# Recognition of an Alistipes Arm DNA-binding domain by a nanobody

The target is an Arm DNA-binding domain-containing protein from Alistipes.

Target sequence: MKRTTFSLLFYIRRNKLNKSGEAPVFMRITINGERADASVKRSIVPRLWNTTKGKAVENSKIGKDLNLYLDAISANLLRLQRDMELDGVVVSAHAILDRYLCKNHPERHTIIIQGA

Starting nanobody, numbered sequentially: EVQLVESGGGLVQPGGSLRLSCAASGVTYSNYDMGWFRQAPGKGREFVATHSREGGSGRTNYADSVKGRFTISRDNAGNSVYLQMNSLRAEDTAVYYCLFMSLRGGRIIRLDIYWGQGTQVTVSS

This is the structural model for those sequences.
Amino acid sequence: MKRTTFSLLFYIRRNKLNKSGEAPVFMRITINGERADASVKRSIVPRLWNTTKGKAVENSKIGKDLNLYLDAISANLLRLQRDMELDGVVVSAHAILDRYLCKNHPERHTIIIQGA
Amino acid sequence: EVQLVESGGGLVQPGGSLRLSCAASGVTYSNYDMGWFRQAPGKGREFVATHSREGGSGRTNYADSVKGRFTISRDNAGNSVYLQMNSLRAEDTAVYYCLFMSLRGGRIIRLDIYWGQGTQVTVSS
Repeated sequence: MKRTTFSLLFYIRRNKLNKSGEAPVFMRITINGERADASVKRSIVPRLWNTTKGKAVENSKIGKDLNLYLDAISANLLRLQRDMELDGVVVSAHAILDRYLCKNHPERHTIIIQGA
Repeated sequence: EVQLVESGGGLVQPGGSLRLSCAASGVTYSNYDMGWFRQAPGKGREFVATHSREGGSGRTNYADSVKGRFTISRDNAGNSVYLQMNSLRAEDTAVYYCLFMSLRGGRIIRLDIYWGQGTQVTVSS
């Protein structure tokens, strides 16, 4: 019996504040012990980040909007993991990240993942 | 740890019927899907049907090639899923795999995917 474990978390890099005092938000993908990190291309003031829950505090529009954005990333990554597993493609954290980044930064010659 | 036990495969004539079963044990997740995939010799794995634990009559999904002939169902008291296969054709010949897929939220979003060992279905005269 084959088992695959996919894990995803979001975190901020508090030591990399921008001019507005915001920390960049990153994601970490782990598949069967292999991990890859990437920016989600958003930032937030550290006071609005809930480290225990791995998401923004939802007492503001800024926090709610960021969490909707992070939820969309989660949905896309879970779909990619499912699609790659179903197609029998070897799934790794870097492979999923590469496909996600290609989808979010389209190039005319980039191979597109088939299916929904 | 989840374990999947598949049964019900065999040899059947075209037009015949078979019922596949998959029992999941060790389930501690609250939100999960179960389903069936198949793989014919020399081909890739093909989606057949899924049944979601959540929701009502809209929880099932089928591949176009089996709609109207195959029915997936679930034992509400246990963690078993069934595939009733009617009007079988030679092209349905394959190893049928049970799939268990669960998602857990929280700080760490976790997706676990389990495959059974497979059960052979052969449709031949």

All structures and binding outcomes here come from computational prediction rather than measurement.

## 1. Gly106→Gln and Leu111→Tyr

In the binder's CDR3, Gly106 grazes target Lys53, while Leu111 pairs its backbone with target Phe6 and packs against Phe6, Leu78 and Gln81. Under these mutations, the predicted interface becomes far weaker, and the starting design remains the reference. The variant cannot be placed reliably, so a poor fit for the rigid tyrosine ring is only a conjecture.

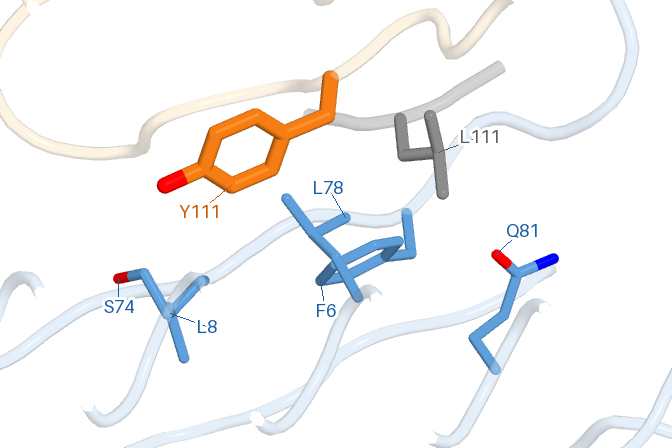
Leu111→Tyr near target Phe6, Leu78 and Gln81, with the old side chain gray, the new one orange and target residues blue. The close-ups each come from a single predicted structure, whose polar contacts are dashed; some don't hold up in repeat predictions, and the text doesn't count them.

## 2. Asp33→Glu, Ser52→Thr, Leu111→Arg and Asp112→Glu

Asp33 (CDR1) and Ser52 (CDR2) make no steady contact. Leu111 lies against target Phe6, Leu78 and Gln81, and Asp112 hydrogen-bonds to target Thr5. With these mutations in place, predicted engagement improves, and the variant becomes the reference.

Glu33 and Glu112 form salt bridges with target Arg82 and Arg3, respectively, probably helped by their extra methylene. Arg111 keeps the backbone pairing and hydrogen-bonds to the target helix at Gln81 and the Leu78 backbone. Thr52 stays unengaged. The new polar bonds plausibly outweigh some packing lost nearby, though no single mutation can be credited.

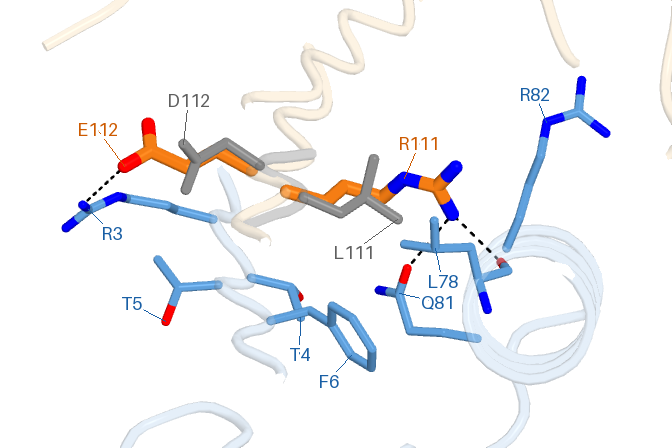
Leu111→Arg and Asp112→Glu with target Arg3, Thr5, Phe6, Leu78 and Gln81.

## 3. Met101→Asp and Arg107→Val

In CDR3, Met101 rests against target Arg82, and Arg107 against target Leu9, Thr52 and Lys53. The mutations render the binder stickier in the model, and both are carried forward.

Asp101 joins Glu33 in salt-bridging target Arg82, while Val107 touches only target Lys53. Binder framework Arg45 also gains a backbone hydrogen bond and packing with target Leu86. Better charge pairing is a likely contributor.

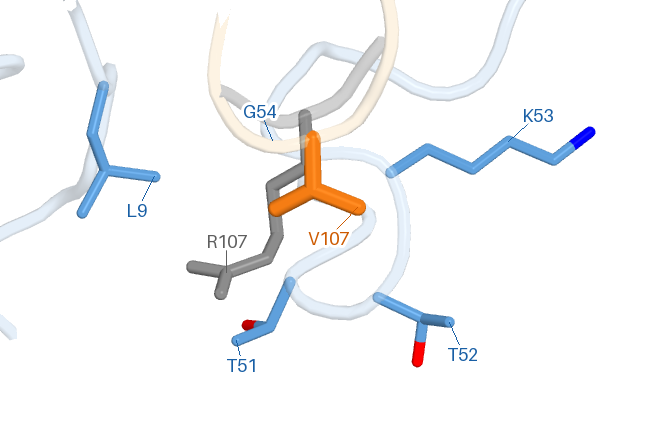
Arg107→Val beside target Leu9, Thr52 and Lys53.

## 4. Asp101→Gln and Val107→Ile

Asp101 pairs with target Arg82, and Val107 touches target Lys53. As long as these mutations are included, the binder is expected to fall far short of the reference. No dependable pose emerges. Removing the negative charge seems a likelier cause than enlarging valine, but the two are not separated.

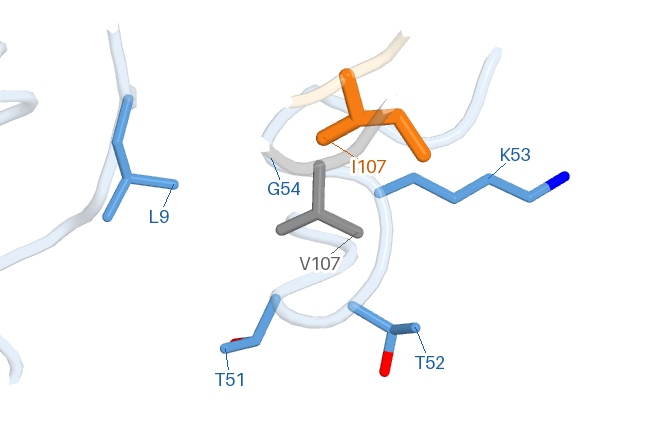
Val107→Ile beside target Leu9, Thr52 and Lys53.

## 5. Leu103→Ile and Gly105→Arg

In CDR3, Leu103 contacts target Leu78, while Gly105 has no steady partner. Under these mutations, the predicted interface becomes stronger, giving a new reference. Ile103 still meets target Leu78, and Arg105 only brushes target Ser74 and Leu78. These small differences do not explain the gain.

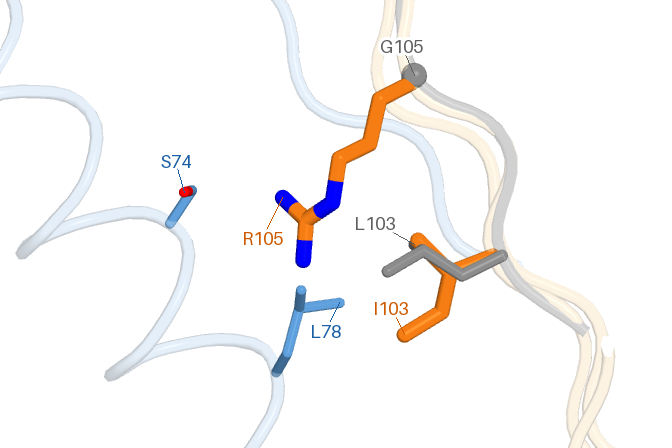
Leu103→Ile and Gly105→Arg with target Ser74 and Leu78.

## 6. Ile108→Gln and Ile109→Phe

Both isoleucines follow the target's strand: Ile108 touches Ser7 and Leu9, and Ile109 holds Leu8 through backbone pairing and packing. With the mutations in place, the target is predicted to be engaged less well than by the reference.

Phe109 additionally reaches target Phe6 and Leu78, but Gln108 scarcely meets the strand, and binder Val107 loses target Lys53. The lost nonpolar packing may matter, as may the ring's bulk.

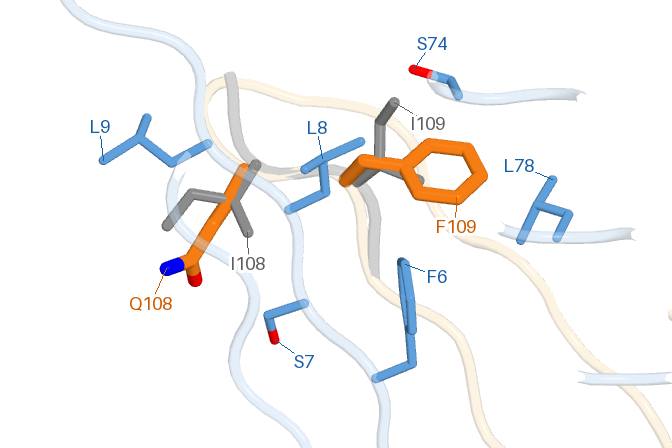
Ile108→Gln and Ile109→Phe with target Phe6, Ser7, Leu8, Leu9 and Leu78.

## 7. Glu33→Leu and Tyr114→Asp

Glu33 salt-bridges target Arg82. Tyr114, in CDR3, lies against target Met1 and Arg3 and hydrogen-bonds to the latter. The mutations render the modelled binder far less sticky, and neither is kept. Without a reliable pose, the loss could reflect the missing salt bridge, the missing aromatic surface or both.

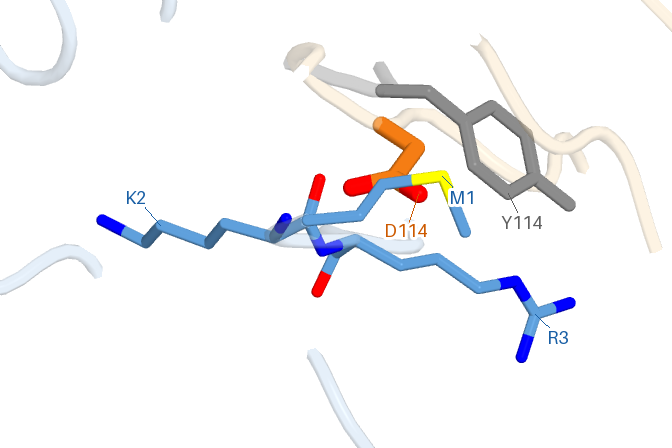
Tyr114→Asp, laid onto the reference pose, with target Met1, Lys2 and Arg3.

## 8. Leu99→Val and Ile109→Leu

Leu99, in CDR3, grazes target Arg82, and Ile109 holds target Leu8. As long as both mutations are present, the binder is expected to underperform the reference.

Val99 has no steady contact, and binder Arg45 loses its backbone bond to target Leu86. Leu109, like phenylalanine before it, adds packing with target Phe6 and Leu78. More contact need not help: β-branched isoleucine may better suit an extended backbone.

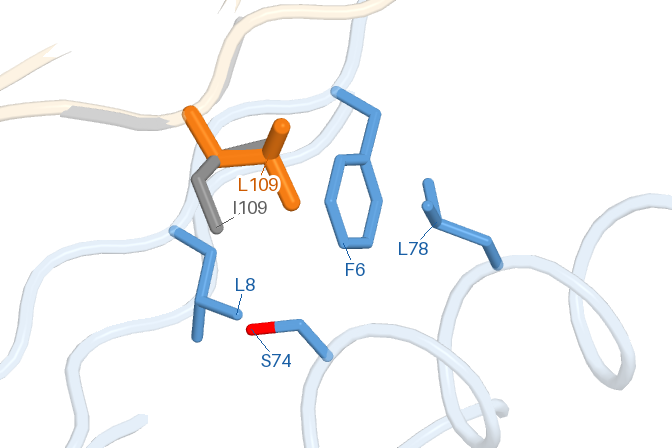
Ile109→Leu with target Phe6, Leu8 and Leu78.

## 9. Val107→Pro and Arg111→Leu

Val107 touches target Lys53, while Arg111 spans the target's strand and helix at Phe6, Leu78 and Gln81. Under these mutations, the predicted interface becomes far weaker, and the reference stands.

Pro107 contacts target Thr52 and Lys53. Leu111 keeps the backbone pairing but cannot hydrogen-bond to the helix, and binder Arg45 lets go of target Leu86. The missing bonds offer a likely explanation, although proline may also strain the loop.

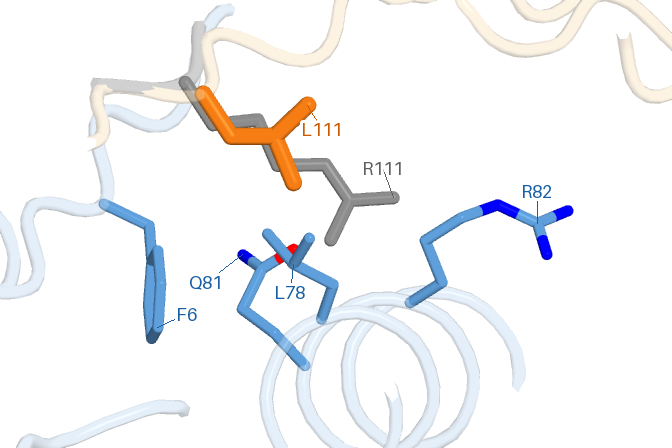
Arg111→Leu with target Phe6, Leu78, Gln81 and Arg82.

## 10. Asp101→Glu, Ile103→Leu, Arg111→Thr and Tyr114→Gln

On the target's helix, Asp101 meets Arg82, Ile103 meets Leu78, and Arg111 bonds to Leu78 and Gln81. Tyr114 covers target Met1 and Arg3. With these mutations in place, predicted engagement is far poorer, and none is retained.

Glu101 preserves the salt bridge, but Leu103 only skims target Leu78. Thr111 still bonds to target Gln81 but loses Leu78, and Gln114 keeps only packing with target Arg3. Several losses probably add up.

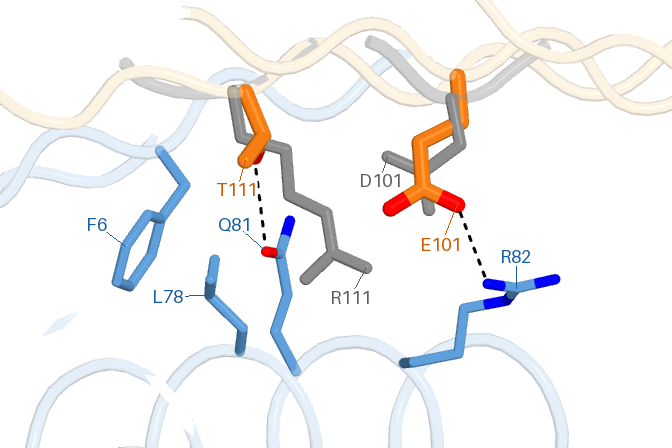
Arg111→Thr and Asp101→Glu with target Phe6, Leu78, Gln81 and Arg82.

## 11. Ile103→Leu and Val107→Arg

Ile103 contacts target Leu78, and Val107 target Lys53. Restoring the starting residues leaves the modelled binder about as sticky as the reference, which stays in place.

Leu103 keeps the contact, and Arg107 regains target Leu9 and Thr52. Both positions appear tolerant, which indirectly points to Asp101 and Arg105 as contributors in variants 3 and 5.

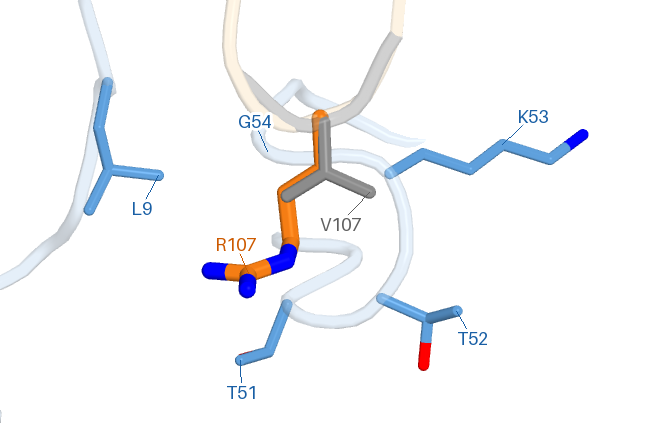
Val107→Arg beside target Leu9, Thr52 and Lys53.

## 12. Asp101→Asn and Ile113→Thr

Asp101 salt-bridges target Arg82. Ile113, in CDR3, pairs its backbone with target Thr4 and leans on Gln81 and Glu85. As long as these mutations are included, the binder is expected to trail the reference by a wide margin.

Asn101 hardly contacts target Arg82, and Thr113 keeps only the backbone bond. Because asparagine resembles aspartate in shape, the result suggests a need for charge, as variant 4 does, though the lost isoleucine packing may share the blame.

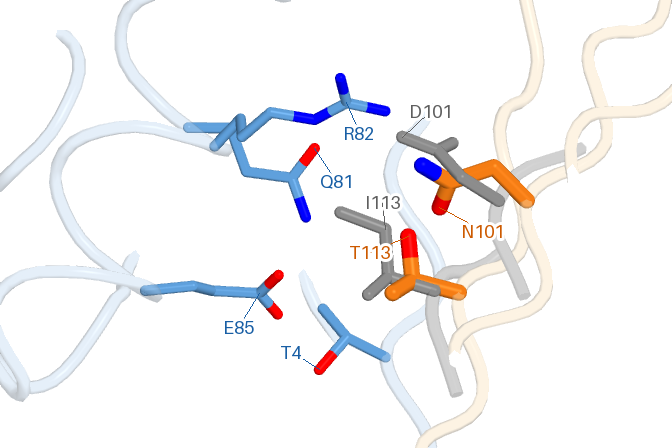
Ile113→Thr and Asp101→Asn with target Thr4, Gln81, Arg82 and Glu85.

## 13. Arg110→Leu and Arg111→Gln

Arg110 lightly touches target Phe6 and Ser7, while Arg111 links the target's strand and helix. Under these mutations, the predicted interface becomes much weaker, and both are dropped.

Leu110 remains peripheral. Gln111 keeps its hold on target Phe6 and packs against Leu78, but loses the hydrogen bonds to the helix. Polarity alone seems no substitute for arginine's reach and guanidinium group.

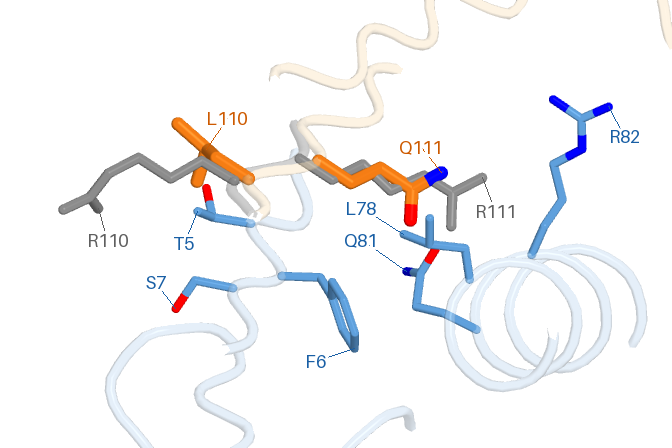
Arg111→Gln and Arg110→Leu with target Phe6, Ser7, Leu78 and Gln81.

## 14. Ile109→His and Ile113→Leu

Ile109 packs against target Leu8, and Ile113 against target Gln81 and Glu85. With these mutations in place, the target is predicted to be engaged worse than by the reference.

Both backbone pairings survive and His109 still touches target Leu8, but Leu113 loses target Gln81. Each mutation removes a β-branch, which may make the paired strand less favorable.

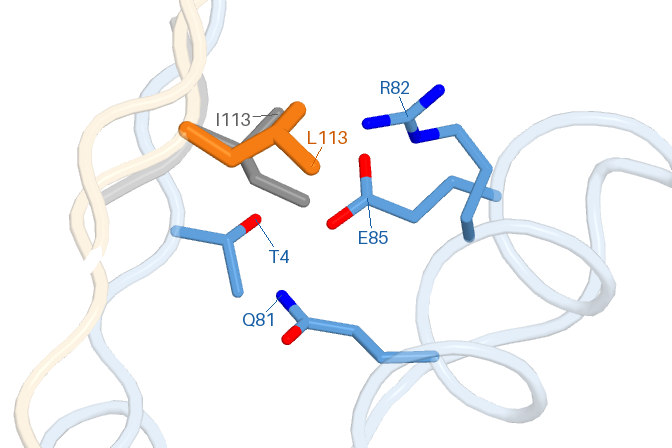
Ile113→Leu with target Thr4, Gln81 and Glu85.

## 15. Glu112→Tyr and Ile113→Tyr

Glu112 salt-bridges target Arg3, and Ile113 rests on target Gln81 and Glu85. The tyrosines render the modelled binder less sticky, and neither is kept.

Tyr112 packs against target Thr5 but cannot replace the salt bridge, Tyr113 loses target Gln81, and binder Tyr114 no longer hydrogen-bonds to target Arg3. A looser hold on that arginine probably contributes.

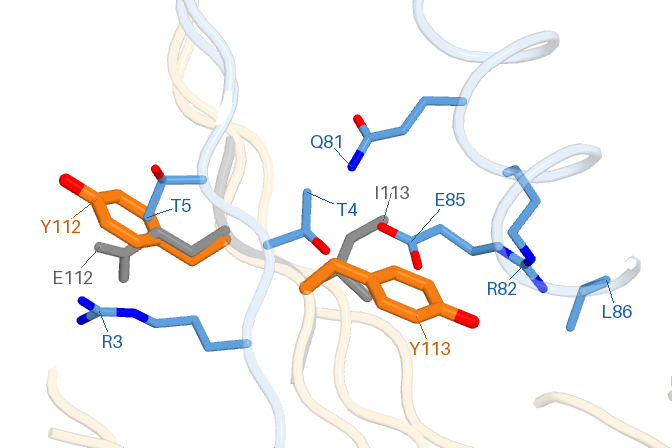
Glu112→Tyr and Ile113→Tyr with target Arg3, Thr5, Gln81 and Glu85.

## What the target asks of a binder

The best design is variant 5, predicted to bind far better than the start. It carries Asp33→Glu, Ser52→Thr, Met101→Asp, Leu103→Ile, Gly105→Arg, Arg107→Val, Leu111→Arg and Asp112→Glu.

Final sequence: EVQLVESGGGLVQPGGSLRLSCAASGVTYSNYEMGWFRQAPGKGREFVATHTREGGSGRTNYADSVKGRFTISRDNAGNSVYLQMNSLRAEDTAVYYCLFDSIRRGVIIRREIYWGQGTQVTVSS

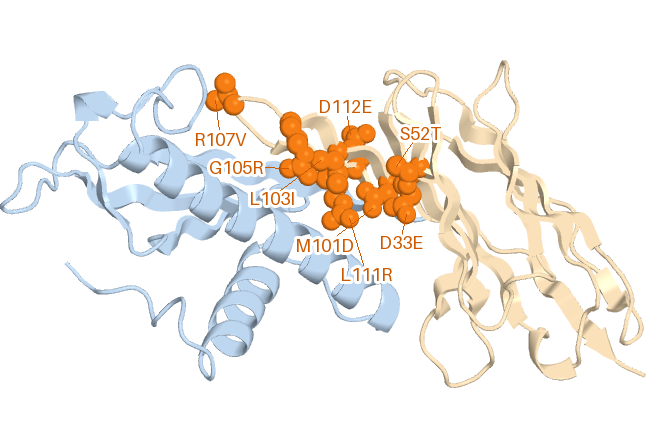
The final complex, with the target pale blue, the binder pale orange and side chains that differ from the start as orange spheres.

The predictions favor an extended binder strand whose residues 109, 111, 113 and 115 pair backbones with target Leu8, Phe6, Thr4 and Lys2, respectively. Along it, they favor isoleucines at 108, 109 and 113, arginine at 111 to reach the target helix, and tyrosine at 114 over target Met1 and Arg3. Acidic side chains suit binder positions 33 and 101, facing target Arg82, and 112, facing target Arg3. Framework Phe37, Arg45 and Trp115 pack around target Leu86, while binder positions 103 and 107 allow some latitude.

Although the mutations are only assessed in combination, the predictions argue against neutralizing those acids, replacing Arg111 or Tyr114, or exchanging the strand's isoleucines, even for side chains that touch more of the target.